# Designing a minibinder against an Epilithonimonas sorting-domain protein

The target is a Por secretion system C-terminal sorting domain-containing protein from Epilithonimonas, possibly just one domain of it.

Target sequence: MVTLAADNSGKNGILIYKDNENFIVKSENNLDEVSVYDTVGRLIYISKNAKKEVLINKNNLPEGMYIIKAISRNTTITKKVLK

Starting binder, 94 residues: DDDDLEIEAKLEKKADGSYEVTITINGKKFKYRMHVFAPGEVSFEEVQNMLVGILLLLEDNPEAKRYFTENKNIPIRYEDDGRTYYILFELIEN

Computed backbone of the complex, before any changes:
């Protein structure tokens, strides 16, 4: 039952992706913060609800580039995402 | 132009207080020790926020992408709200 491989032998990463309606952030550990920034660095969304999954509805966001910052314990990921 | 290519930075604060950053450009990963210099103390929150600025730099500048992929030591002068930080990314493996 092992799909793989991967780097799951140690620390888990934070996964950032999207579907038709949301930017999606998942983590094995609680997410201390998830925030979204626009192309000039303005904060447009923030959640500090300590969940393992955060959904950010993007239907009302203009098309373009965004940066998602996700914080879990001692790990922070920032990732470019497009709507 | 997007190139649709993935840009990601992962920051880890290590047990000894040092910072490690893994930067992924187009599926290739580069791992650095991140040194931050500024007058006074620099908080972990400030370093976390710098990652957003660093991603914007990489997205806006193809030359910066190339520079990160071609150099072992990457000095950056980062300015935020009147405060200047000097950042050094020191490549530590692959």
């Amino acid at each position: 039952m092992v799909t793989l491989a991967a780097d799951n032998s140690g620390k888990n990463g934070i996964l950032i992706y999207k579907d038709n309606e949301n930017f999606i952030v998942k983590s094995e550990n609680n997410l201390d913060e998830v925030s979204v920034y626009d192309t000039v660095g303005r904060l447009i969304y923030i959640s500090k609800n300590a969940k393992k999954e955060v959904l950010i509805n993007k239907n009302n966001l203009p098309e373009g580039m965004y940066i998602i910052k996700a914080i879990s314990r001692n790990t922070t990921i920032t990732k470019k995402v497009l709507k | 132009d997007d190139d649709d290519l993935e840009i990601e930075a992962k920051l880890e604060k290590k047990a000894d207080g040092s910072y490690e950053v893994t930067i992924t450009i187009n599926g290739k990963k580069f791992k650095y020790r991140m040194h931050v210099f500024a007058p006074g103390e620099v908080s972990f929150e400030e370093v976390q926020n710098m990652l957003v600025g660093i991603l914007l730099l990489l997205e806006d500048n193809p030359e910066a992408k190339r520079y990160f992929t071609e150099n072992k030591n990457i000095p950056i002068r980062y300015e935020d709200d009147g405060r200047t930080y000097y950042i050094l990314f020191e490549l530590i493996e692959n």

The site comprises the target's strand from T75 to K80, neighbouring strand residues such as Y37, I67 and K69, and nearby loops. The binder's first strand pairs with that target strand, while its first helix lies across the adjoining surface.

All structures and binding outcomes here are computed predictions, not measurements. Substitutions are always in the binder, and each mutant is compared with the baseline, the best design so far.

## 1. D1->S

For D1->S, the predicted binding verdict is favorable. Neither residue holds a steady contact with the target, so the interface does not explain the gain. S1 joins the baseline.

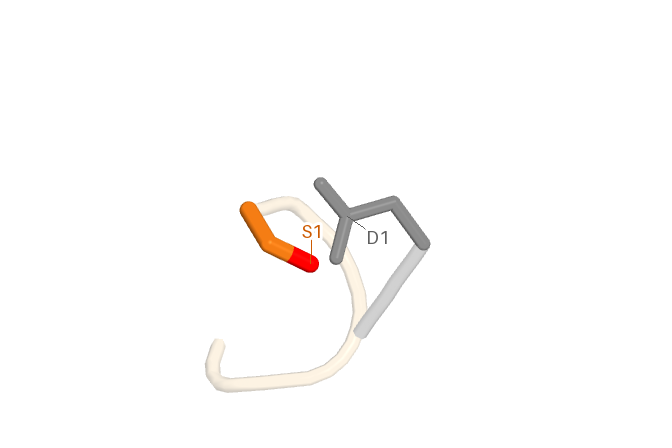
D1->S, old binder overlaid on the new pose, with old side chain gray, new orange and no target residue (blue in other close-ups) near enough to draw. Here and below, any dashes link polar atoms that lie close in one sampled model; the text goes by what most predictions agree on, which may be fewer bonds.

## 2. I7->T + Q48->E

Given I7->T + Q48->E, the mutant is expected to fall short of the baseline. T7 keeps the backbone hydrogen bond to target K80, and E48 still touches target I71 and bonds to T76. These unchanged contacts leave the loss unexplained, though burying a new charge could be costly.

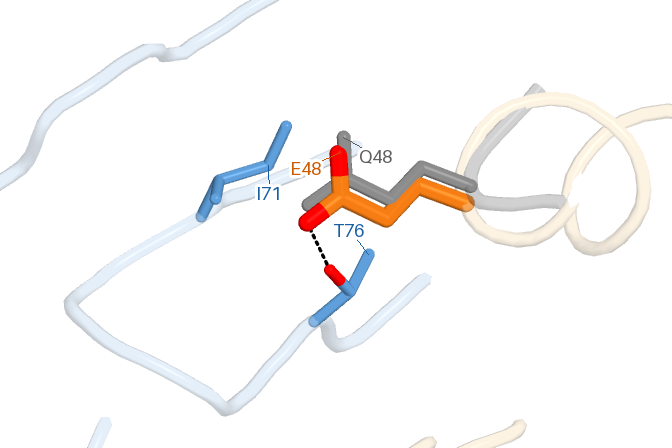
Q48->E with target I71 and T76.

## 3. E8->M + L55->A

Modeling suggests that E8->M + L55->A costs much affinity. Binder E8 lies against target I77 and K79, and L55 against I67, T78 and K79; the mutant has no reliable placement. Alanine may leave a cavity, but methionine also removes a charge near K79.

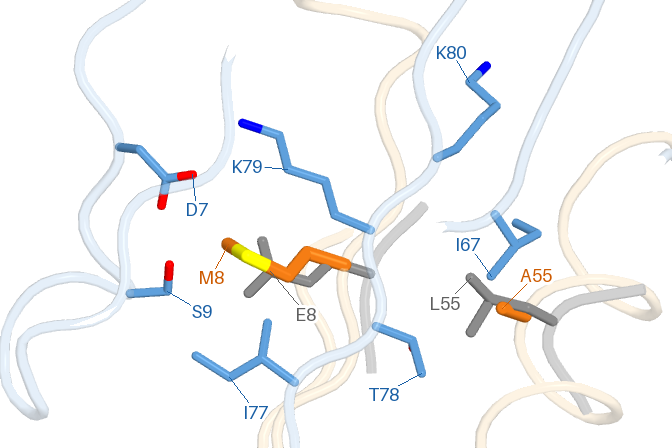
E8->M + L55->A with target I67, I77, T78 and K79.

## 4. L5->R + V52->T

The L5->R + V52->T mutant's predicted engagement fades sharply, and its position becomes uncertain. Binder L5 has a backbone bond to target K80, while V52 nestles against Y37, I67 and K69. A hydroxyl may suit that largely nonpolar patch poorly, or arginine may repel K80.

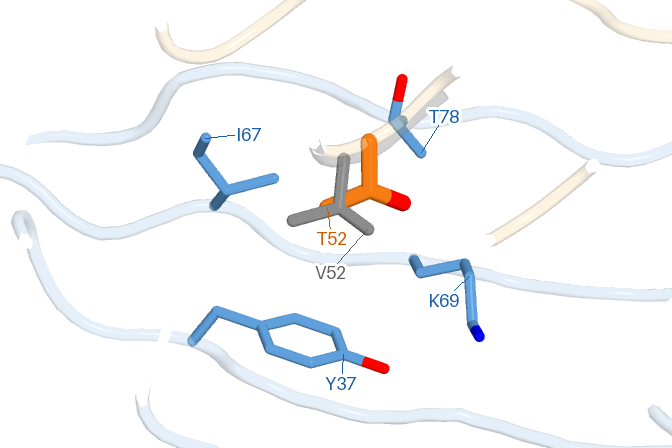
V52->T on the earlier pose, with target Y37, I67 and K69.

## 5. D2->N + Q48->N

With D2->N + Q48->N, the binder is predicted to bind worse. Position 2 makes no lasting contact. The shorter N48 keeps the bond to target T76 but trades I71 for K69, so reach may matter. Elsewhere, binder K13 settles against target N74 and binder L55 loses K79.

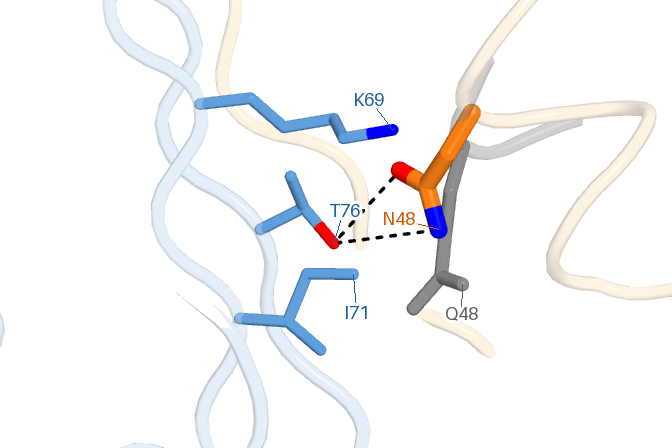
Q48->N with target K69, I71 and T76.

## 6. L51->T + V52->L

L51->T + V52->L is expected to weaken binding greatly, leaving no dependable pose. Binder L51 rests on target T76 and T78, next to V52's patch. Threonine removes nonpolar bulk while leucine may crowd Y37 and I67; this mutant cannot separate those effects.

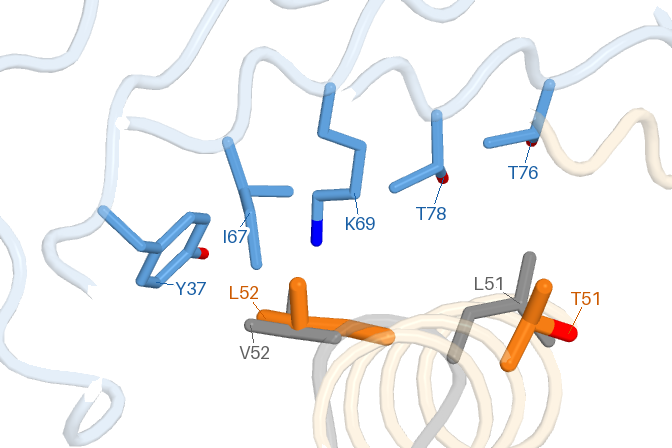
L51->T + V52->L with target Y37, I67, K69, T76 and T78.

## 7. D2->Y + V52->W

For D2->Y + V52->W, the predicted verdict is strongly unfavorable, with the docking unresolved. Binder D2 has no steady partner, so suspicion falls on tryptophan, probably too large for valine's place among target Y37, I67 and K69.

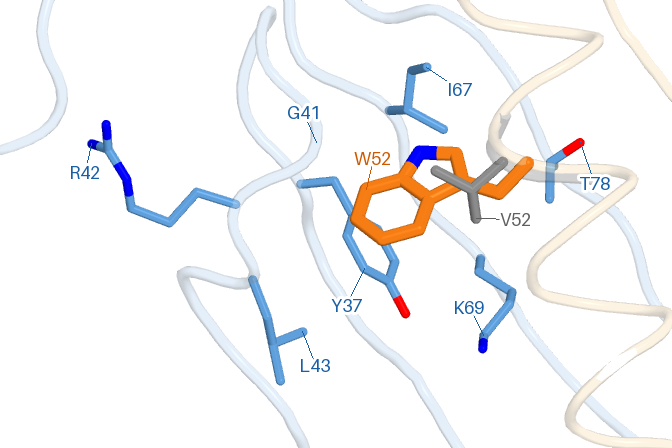
V52->W on the earlier pose, with target Y37, I67 and K69.

## 8. L11->S + N49->Q

Given L11->S + N49->Q, the mutant is expected to fall far below the baseline, and it finds no convincing placement. Binder L11 meets target T76 through backbone bonding and packing, and N49 hydrogen-bonds to target K69. Serine offers little packing surface, while the longer glutamine may misplace its amide.

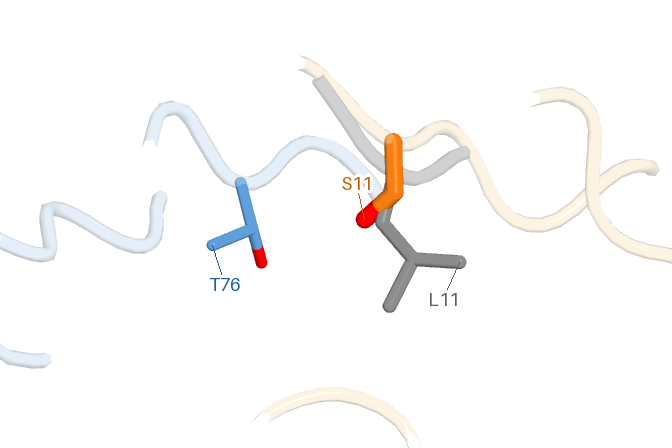
L11->S with target T76.

## 9. K13->V + Q48->Y

Modeling suggests a steep loss of affinity upon K13->V + Q48->Y, with no trustworthy pose. Binder K13 bonds to target N74 through its backbone, which valine could in principle preserve. Tyrosine's rigid ring may fit poorly against target I71 and T76, though neither substitution is isolated.

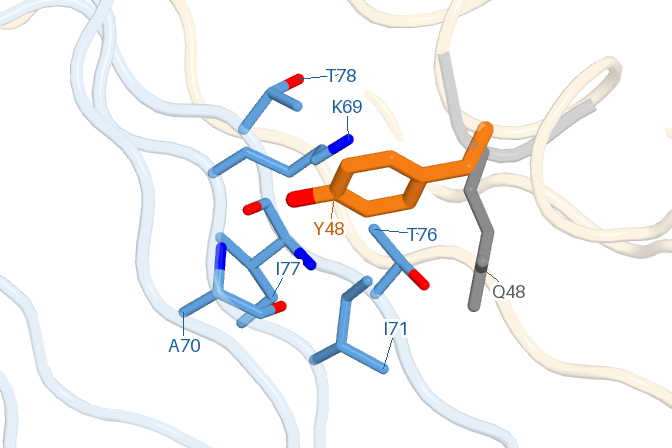
Q48->Y on the earlier pose, with target K69, I71 and T76.

## 10. K10->Y + L11->I

The K10->Y + L11->I mutant's modeled engagement drops steeply, and its placement is unclear. Binder K10 lies along target T75 and I77, and L11 against T76. A bulky ring or isoleucine's branch near the backbone could disturb the paired strands.

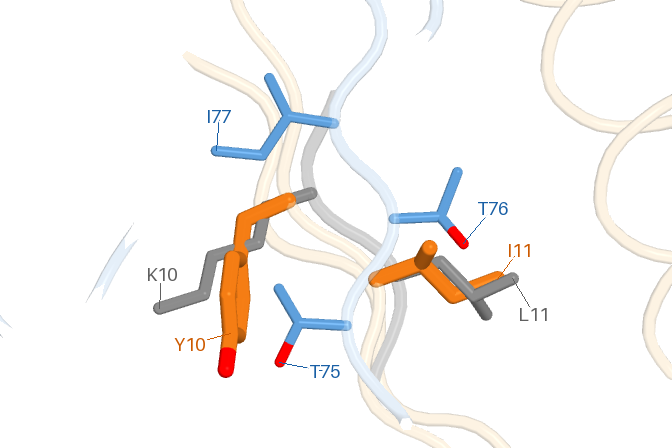
K10->Y + L11->I on the earlier pose, with target T75, T76 and I77.

## 11. K10->V + E59->Q

With K10->V + E59->Q, the binder is predicted to bind better. V10 gives up target T75 but keeps I77, a plausible match for a nonpolar, strand-favoring residue. Q59 stays against target M65 and K80, replacing the K80 salt bridge with a hydrogen bond. Binder E8 gains a salt bridge to target K79, while V52 loses K69. Credit cannot be divided, and both substitutions enter the baseline.

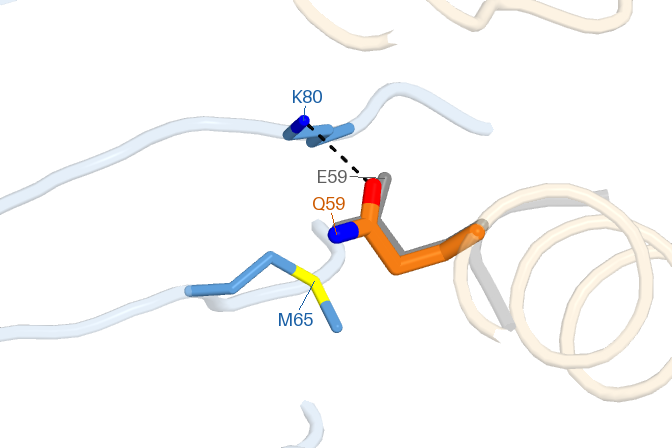
E59->Q with target M65 and K80.

## 12. F44->A + Q48->M

F44->A + Q48->M is expected to weaken binding severely, and the complex becomes uncertain. Alanine lacks the ring that covers target N74, and methionine cannot reproduce glutamine's hydrogen bond to target T76. Either could loosen this end of the helix.

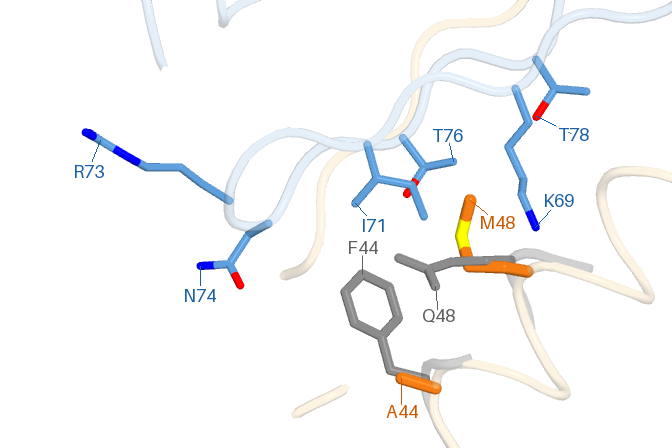
F44->A + Q48->M on the earlier pose, with target I71, N74 and T76.

## 13. K13->G + N49->E

For K13->G + N49->E, the predicted verdict is heavily unfavorable, without a credible pose. Glycine may slacken the backbone that bonds to target N74. Glutamate might seem ideal for target K69, but like the earlier glutamine it is longer than N49 and may fit poorly.

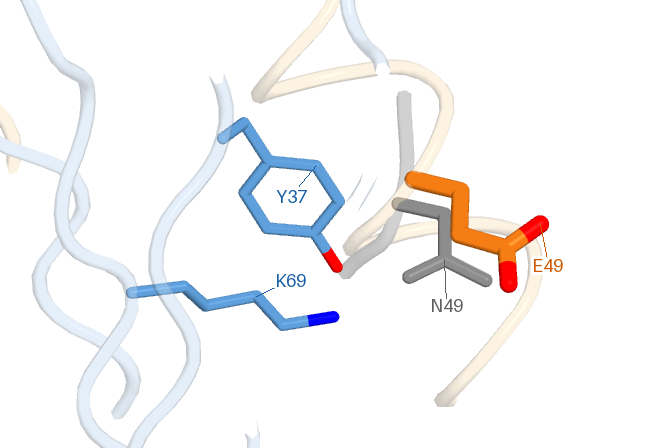
N49->E on the earlier pose, with target Y37 and K69.

## 14. L5->M

Given L5->M, the mutant is expected to trail the baseline badly and cannot be placed reliably. Binder L5 only grazes target K80 in this baseline, so the contacts do not account for so large an effect.

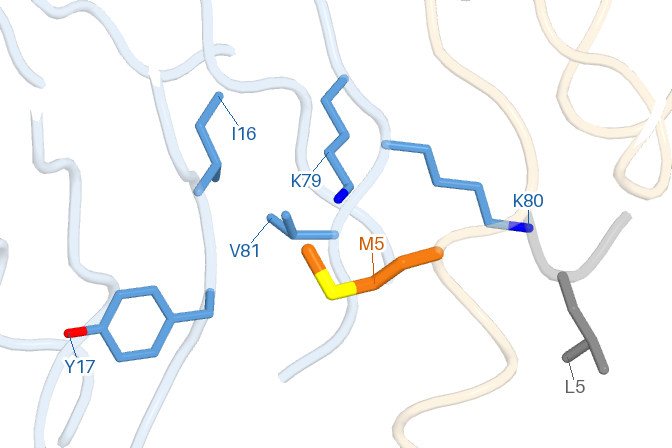
L5->M on the earlier pose, with target K79, K80 and V81.

## 15. L11->H + L56->V

Modeling suggests that L11->H + L56->V sacrifices much affinity. The binder shifts: H11 pairs with target N74 instead of T76, and V56 keeps T39 but exchanges I67 for V40. Binder L5 takes over the K80 backbone bond from I7, and D4 replaces E8 as K79's salt-bridge partner. The strand appears to slip out of its original alignment, and the new contacts seemingly fail to compensate.

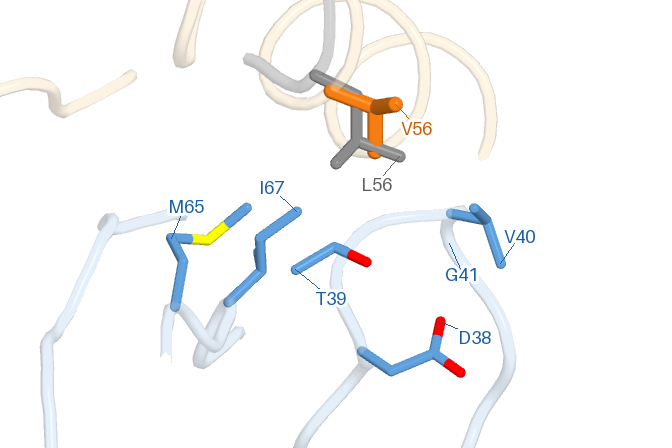
L56->V with target T39, V40 and I67.

## 16. E8->Q

The E8->Q mutant's predicted engagement weakens. Q8 still lies against target I77 and K79 but loses the salt bridge to K79. Because this lone substitution preserves size and removes charge, it suggests that the negative charge helps.

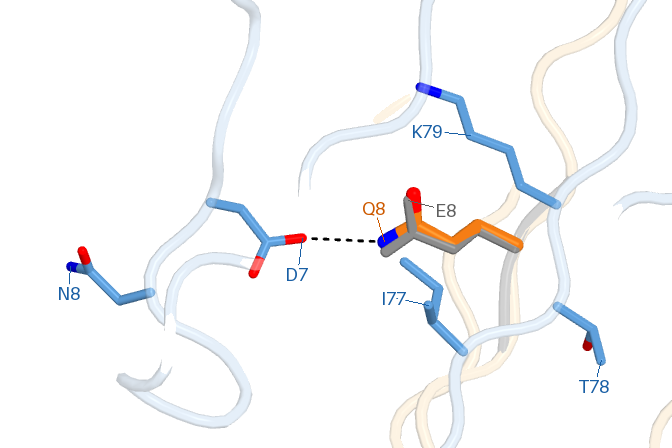
E8->Q with target I77, T78 and K79.

## 17. E8->M + F44->R

With E8->M + F44->R, the binder is predicted to bind far worse and has no well-defined pose. Methionine cannot form the salt bridge to target K79, and arginine puts a flexible, charged chain where a ring covers target N74. Both may contribute.

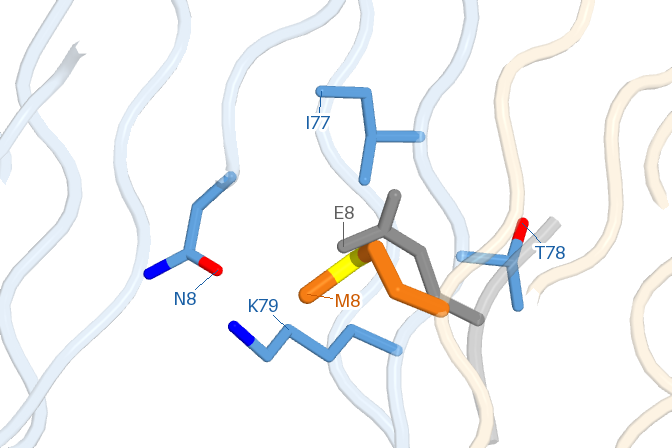
E8->M on the earlier pose, with target I77, T78 and K79.

## 18. L51->T + N61->D

L51->T + N61->D is expected to improve binding. Binder L51 only brushes target T78 in this baseline, whereas T51 hydrogen-bonds to it, and V52 regains target K69. Position 61 has no steady contact, so the new bond is a plausible but unisolated cause. This also points toward V52->L as the liability in mutant 6, although the baseline differs. Both substitutions are kept.

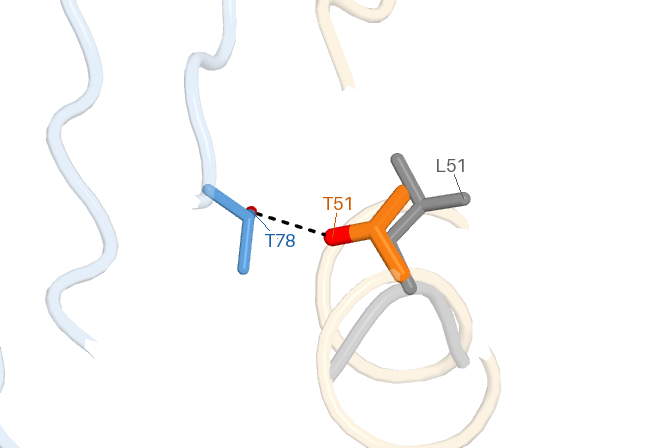
L51->T with target T78.

## What this target wants from a binder

Mutant 18 is the best design, carrying D1->S + K10->V + L51->T + E59->Q + N61->D. Its modeled interface is confident, and it is predicted to bind far better than the start.

Final sequence: SDDDLEIEAVLEKKADGSYEVTITINGKKFKYRMHVFAPGEVSFEEVQNMTVGILLLLQDDPEAKRYFTENKNIPIRYEDDGRTYYILFELIEN

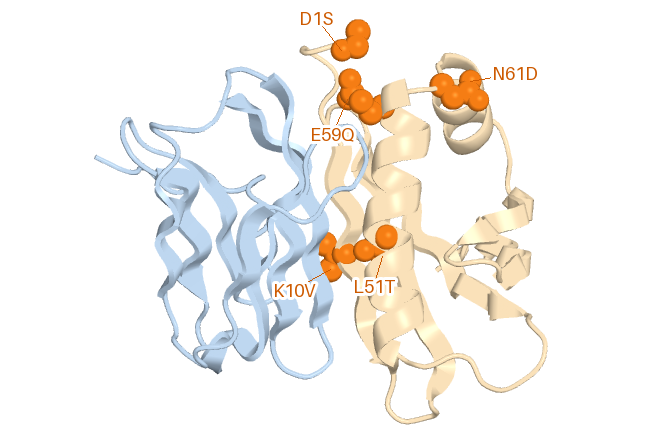
The final complex, target pale blue and binder pale orange, with side chains that differ from the start as orange spheres.

The predictions favor a strand whose backbone at binder positions 7, 9, 11 and 13 pairs with target K80, T78, T76 and N74. Along it they favor leucine at 11, valine at 10 against target I77, and glutamate at 8 near K79, although the final model shows no salt bridge there.

On the helix, they favor nonpolar V52, L55 and L56 around target I67, and F44 over N74. Polar side chains of suitable reach complete the interface: binder Q48 to target T76, N49 to K69, T51 to T78 and Q59 to K80.

The predictions argue against enlarging V52 or making it polar, shrinking the leucines at 55 and 56, neutralizing E8, or replacing L5, L11, K13, F44, Q48 or N49. Only the warnings about E8 and L5 rest on lone substitutions; the others come from pairs and are less certain.